Nanobody edits against a Cytophagia TNase-like domain

The target was a TNase-like domain-containing protein from Cytophagia, possibly a single domain of it.

Target sequence: MKSTLICLLILCSIPLSAEELHGVITRVVDGNTVILATPDYEDLTILLKGIDSPESGQRFSDESRRLLENLLLGKRVSVQIHGKDRHGNRLAIFQVNGVDPRRELVKHGLAWTLEEDPELEAVREEARAQGKGIWEEADPTPPWIYRRQQAMLQVKSS

Starting nanobody, numbered sequentially along the chain: QVQLQESGGGLVQPGGSLRLSCAASGSISSRILMGWYRQAPGKQREQVATILGGTYTNYADSVKGRFTISRDNAKNTVYLQMNSLKPEDTAVYYCNAAPVYGRKFTEWSWGQGTQVTVSS

All structures and binding effects here were computed, and however believable, none was measured.

The first trial put alanine in place of Gly53 in CDR2, which only grazed the target's Glu115. The variant was predicted to bind worse and had no reliable placement on the target. The loop may need glycine's small size or backbone freedom here.

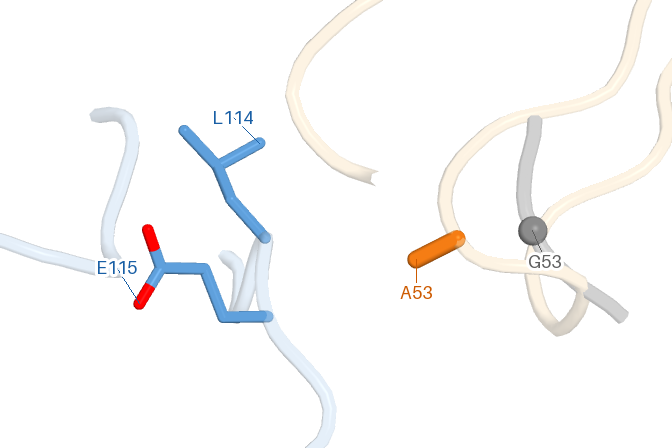
Alanine in place of Gly53 near target Leu114 and Glu115, with the old side chain gray, the new orange and target residues blue. Dashes in these pictures mark polar contacts in a single prediction; the text goes by what most predictions agree on, which may be fewer bonds.

Trial 2 returned to the starting design, with arginine in place of Leu33 (CDR1), aspartate in place of Gly53, threonine in place of Asn58 (CDR2) and asparagine in place of Gly102 (CDR3). Leu33 had rested on target Trp144 and Asn58 on target Ile145, while the glycines had brushed target Glu115 and Leu47. A far weaker binder was expected, and its position was uncertain. Losing Gly53 again and putting a charge against Trp144 were both plausible causes.

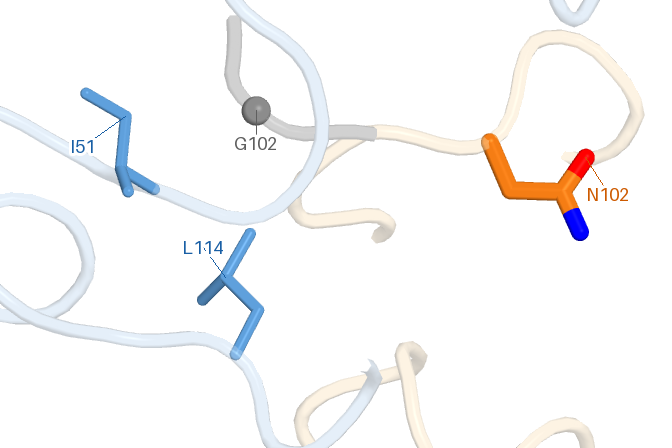
Asparagine in place of Gly102, overlaid on the earlier pose near target Ile51 and Leu114.

Trial 3 used threonine in place of Leu52 (CDR2), which lay against target Trp144, and arginine in place of Asn96 (CDR3), which hydrogen-bonded to target Arg148. The pair was expected to hurt badly. No dependable complex emerged, perhaps because threonine offered less nonpolar surface or the two arginines repelled each other.

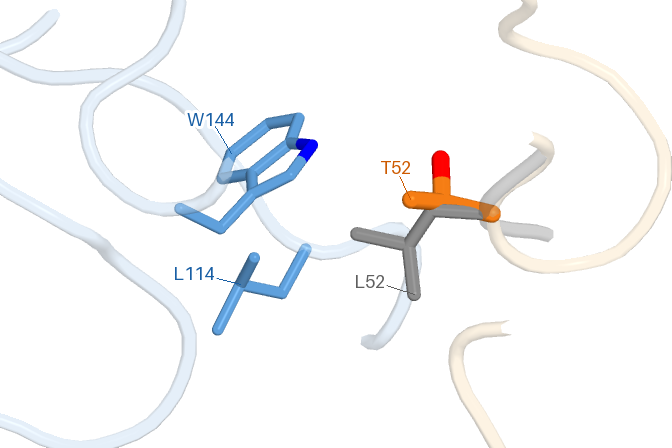
Threonine in place of Leu52, overlaid on the earlier pose near target Leu114 and Trp144.

Trial 4 placed arginine in place of Tyr56 in CDR2 and, in CDR3, serine in place of Tyr101, glycine in place of Arg103 and glutamate in place of Lys104. Tyr56 had nestled against target Trp112 and Trp144 and hydrogen-bonded to Thr113 and Arg124; the others made only glancing contacts. This design was predicted to bind far worse and could not be placed reliably. Losing the well-connected tyrosine was the likeliest cause, though it was not isolated.

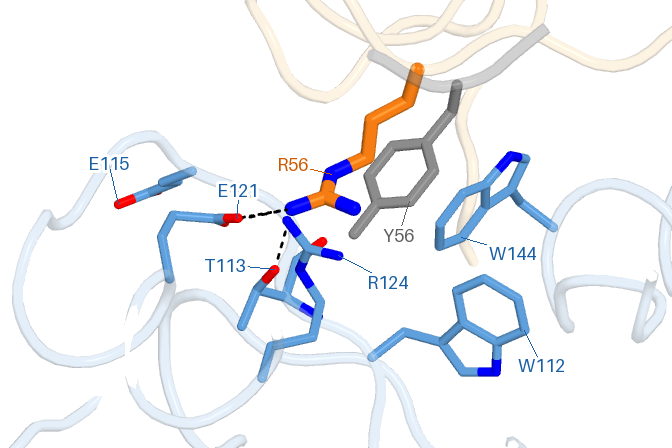
Arginine in place of Tyr56, among target Trp112, Thr113, Arg124 and Trp144.

Trial 5 tested arginine in place of Asn58, next to target Ile145, and phenylalanine in place of Arg103, which skimmed several target residues, including Arg147. The result was expected to be a stronger binder and became the baseline. In a shifted pose, Arg58 formed a salt bridge with target Asp139 and lay along Pro142 and Ile145, while Phe103 met target Glu55 and Arg147. Arginine's long, charged side chain seemed suited to that acid and its nonpolar neighbours, but either edit could have contributed.

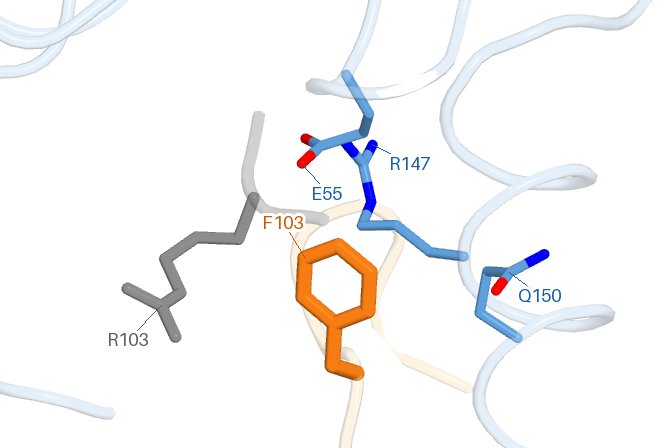
Phenylalanine in place of Arg103 near target Glu55 and Arg147, with the old binder overlaid on the new pose.

Trial 6 put serine in place of Thr50, a CDR2 residue now at the fringe of target Ile145. It was predicted to bind about as well, and the baseline stayed. Serine kept the faint contact, suggesting that threonine's methyl group mattered little.

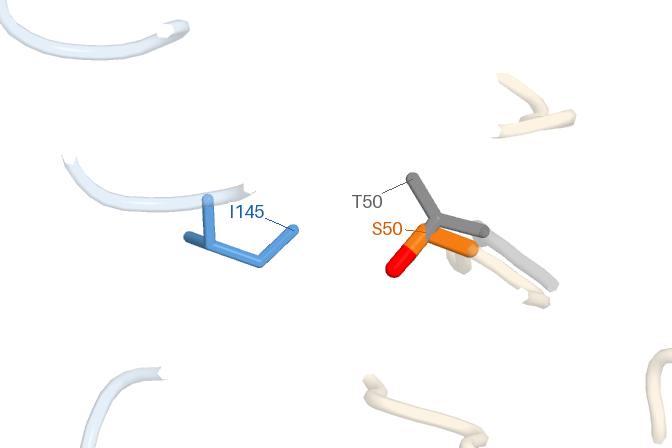
Serine in place of Thr50, beside target Ile145.

Trial 7 combined tyrosine in place of Asn96, the partner of target Arg148, with tyrosine in place of Phe105, which leaned from CDR3 on target Met152 and Val155. These edits were expected to hurt, and the binding mode was unresolved. A ring might have crowded position 96, or the added hydroxyl at 105 might have suited its nonpolar surroundings poorly.

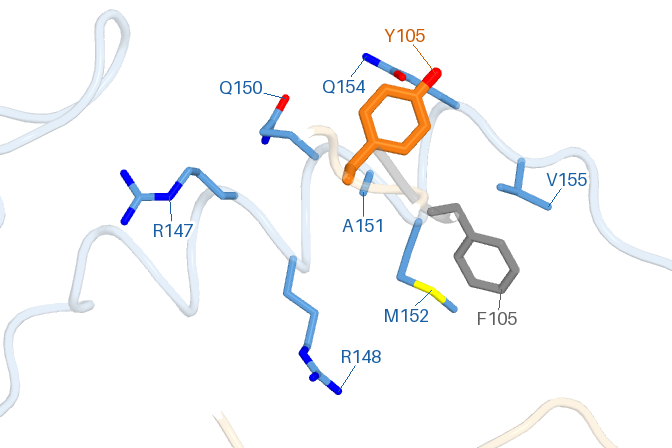
Tyrosine in place of Phe105, overlaid on the earlier pose near target Met152 and Val155.

Trial 8 had phenylalanine in place of Arg31 (CDR1), which sat near the like-charged target Lys49, and methionine in place of Leu52, against target Trp144. Predicted binding was essentially unchanged, and neither edit was kept. Phe31 reached target Leu114 and Glu116, and Met52 spanned target Leu114 and Trp144. The loss of a hydrogen bond from binder Tyr101 may have offset these gains.

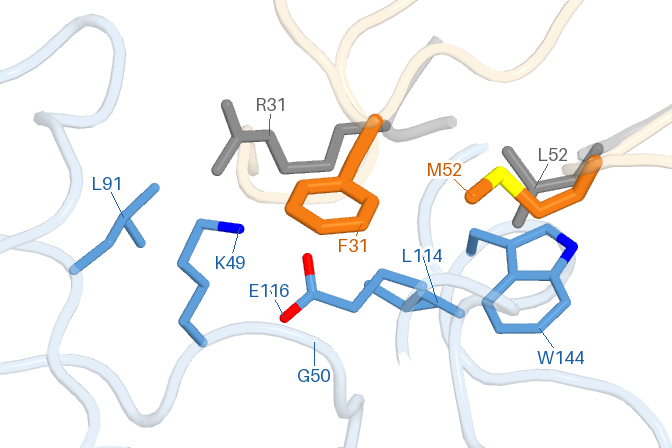
Phenylalanine in place of Arg31 and methionine in place of Leu52, near target Lys49, Leu114, Glu116 and Trp144.

Trial 9 introduced lysine in place of Arg31, asparagine in place of Gly53, arginine in place of Tyr56 and methionine in place of Phe105. The old residues had faced, respectively, the target's Lys49, Glu115, tryptophan pair and Met152–Val155 patch. The variant was predicted to bind far worse, with no trustworthy pose. The CDR2 edits were the main suspects, given the earlier changes there.

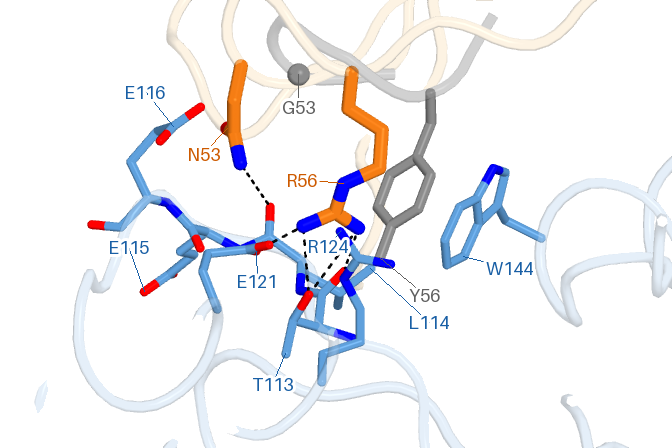
Arginine in place of Tyr56 and asparagine in place of Gly53, near target Thr113, Glu115, Arg124 and Trp144.

Trial 10 paired isoleucine in place of Leu33, then touching target Trp144 and Arg148, with aspartate in place of Tyr56, the neighbour of target Trp112 and Trp144. It was expected to be a weaker binder, and its placement was doubtful. Aspartate probably could not replace the ring's packing, although isoleucine's different branching might also have mattered.

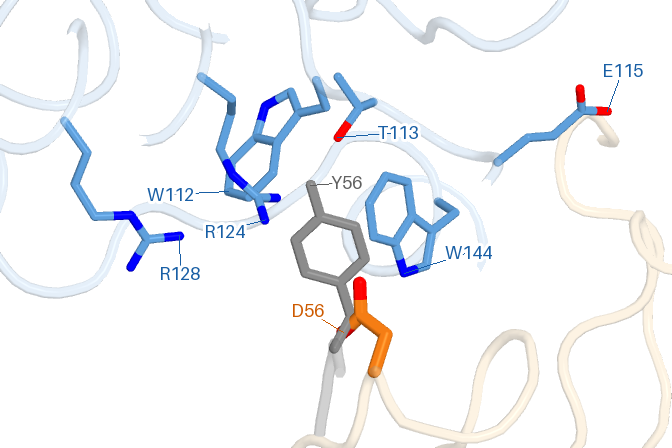
Aspartate in place of Tyr56, near target Trp112, Arg124 and Trp144.

Trial 11 put aspartate in place of Pro99, a CDR3 residue lying against target Arg86. This edit was expected to help greatly and entered the baseline. Asp99 still touched Arg86, without a salt bridge. Binder Arg31 left target Lys49 and hydrogen-bonded to the Lys84 backbone, while binder Gly54 and Thr55 lost backbone bonds to target Glu115. Charge attraction or a freer loop may have helped, but the contacts did not explain so large a gain.

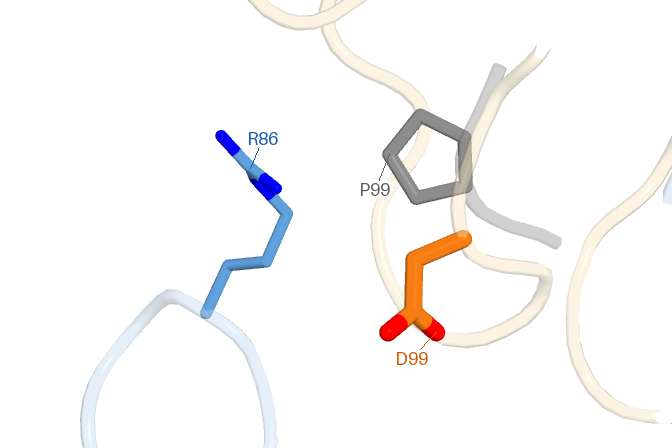
Aspartate in place of Pro99, beside target Arg86.

Trial 12 used arginine in place of Ser30 (CDR1), serine in place of Arg31, asparagine in place of Tyr56 and tyrosine in place of Phe105. Ser30 had touched target Glu115 and Glu116, Arg31 target Lys84 and Glu115, Tyr56 the target's tryptophans, and Phe105 target Val155. A much weaker binder was expected. The nanobody docked differently, with Arg30 and Asn56 at target Asp139 and Tyr105 at target Trp144, Ile145 and Arg148. Removing Tyr56 may have released the original pose.

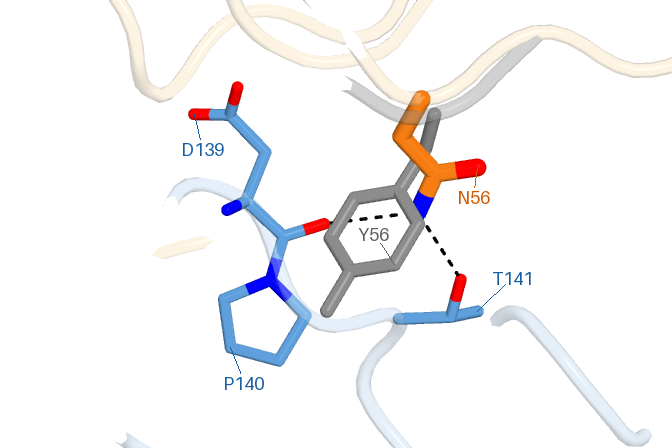
Asparagine in place of Tyr56 near target Asp139, Pro140 and Thr141, with the old binder overlaid on the new pose.

Trial 13 tested isoleucine in place of Thr55 (CDR2), just within reach of target Arg124, and tryptophan in place of Phe105, on target Val155. The design was predicted to bind worse. Trp105 added target Met152 and Ile55 remained peripheral, but binder Ser30, Arg31 and Gly54 lost contacts at target Glu115 and Glu116. The larger ring may have nudged the nanobody away from them.

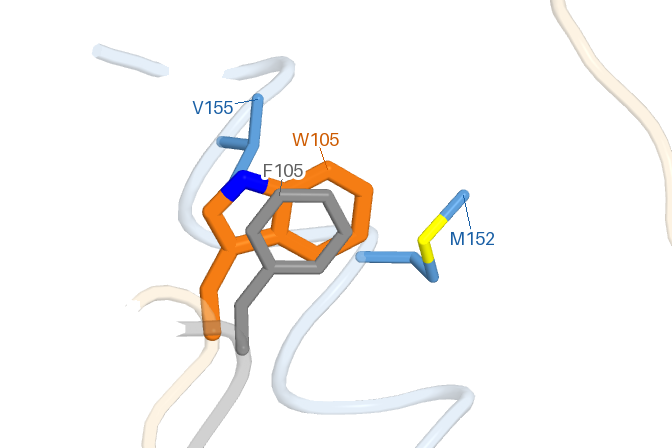
Tryptophan in place of Phe105, beside target Met152 and Val155.

Trial 14 repeated isoleucine in place of Thr55, near target Arg124, with serine in place of Gly102, which had no lasting contact. The pair was expected neither to help nor to hurt, and was dropped. Ser102 brushed target Arg86 and His87, while binder Asp99 lost Arg86. This pointed to Trp105 as the previous trial's problem, unless serine was compensating here.

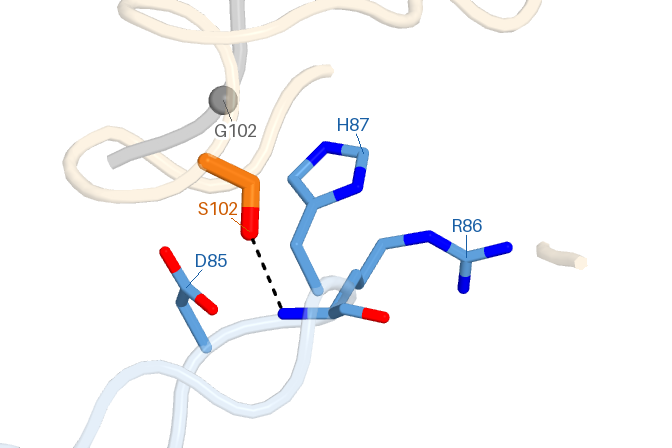
Serine in place of Gly102, near target Asp85, Arg86 and His87.

Trial 15 had aspartate in place of Ser30 and, in CDR3, glutamate in place of Val100, valine in place of Tyr101 and aspartate in place of Lys104. Ser30 had touched target Glu115 and Glu116; Val100, target Leu114, Trp144 and Arg147; Tyr101, target Gly50, Leu91, Leu114 and Glu115; and Lys104, target His87. The set was expected to hurt severely. Neither new aspartate held a contact, Glu100 kept only the backbone bond to target Arg147, and Val101 touched only that arginine. Lost nonpolar packing and repulsion from the target's glutamates were likely contributors.

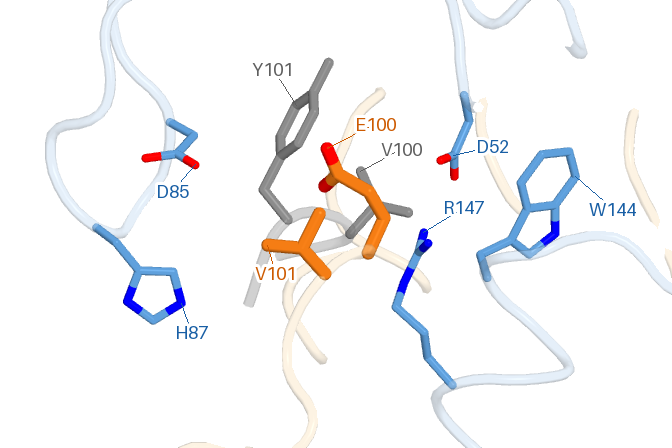
Valine in place of Tyr101 and glutamate in place of Val100 near target Trp144 and Arg147, with the old binder overlaid on the new pose.

Trial 16 brought phenylalanine in place of Leu52, isoleucine in place of Val100, serine in place of Gly102 and arginine in place of Phe103. Leu52 and Val100 had shared target Trp144, with Val100 also at Leu114 and Arg147; Phe103 had rested on target Arg147, and Gly102 had no regular partner. The variant was predicted to bind better and became the baseline. Phe52 covered target Leu114, Ile100 kept Trp144 and the backbone bond to Arg147, and Ser102 made little contact. Arg103 formed a salt bridge with target Glu55 despite the nearby Arg147. Binder Gly54 and Thr55 regained hydrogen bonds to target Glu115, while CDR1 lost contacts. Fuller packing and the charge pair may have helped, but no edit could be credited alone.

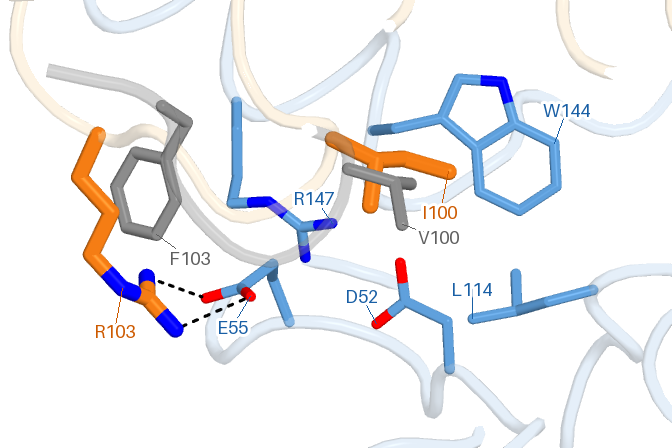
Isoleucine in place of Val100 and arginine in place of Phe103, near target Glu55, Leu114, Trp144 and Arg147.

That design was the best overall, with a confidently modelled interface, and was predicted to bind far better than the start. It carried Phe52, Arg58, Asp99, Ile100 and Ser102, with position 103 back at its original arginine.

Final nanobody: QVQLQESGGGLVQPGGSLRLSCAASGSISSRILMGWYRQAPGKQREQVATIFGGTYTRYADSVKGRFTISRDNAKNTVYLQMNSLKPEDTAVYYCNAADIYSRKFTEWSWGQGTQVTVSS

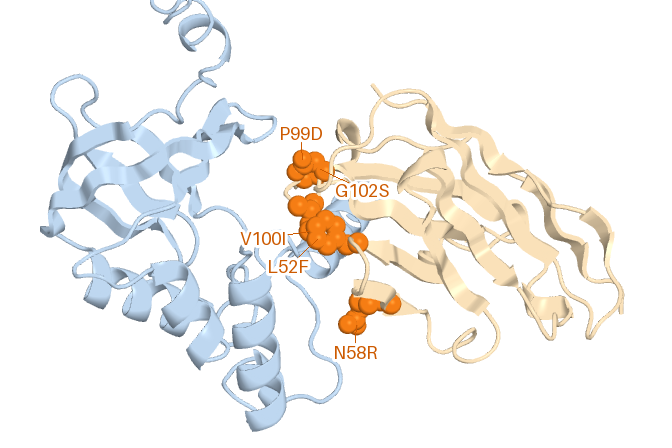
The final complex, with the target pale blue, the binder pale orange and side chains that differ from the start as orange spheres.

The predictions favored a nonpolar core on target Leu114 and Trp144, supplied by binder Leu33, Phe52 and Ile100, with Tyr56 adding an aromatic ring and hydrogen bonds to target Thr113 and Arg124. Around it they favored Gly54 and Thr55 bonding to target Glu115, Tyr37 and Asn96 bonding to target Arg148, and Phe105 and Trp108 along the helix bearing target Met152. The preferred charges were Arg58 facing target Asp139, Arg103 facing target Glu55 and, best supported as a single edit, Asp99 beside target Arg86. They argued against replacing Gly53 and, on evidence from combined edits only, against replacing Tyr56, enlarging Asn96 or Phe105, or putting polar or charged side chains into the nonpolar core.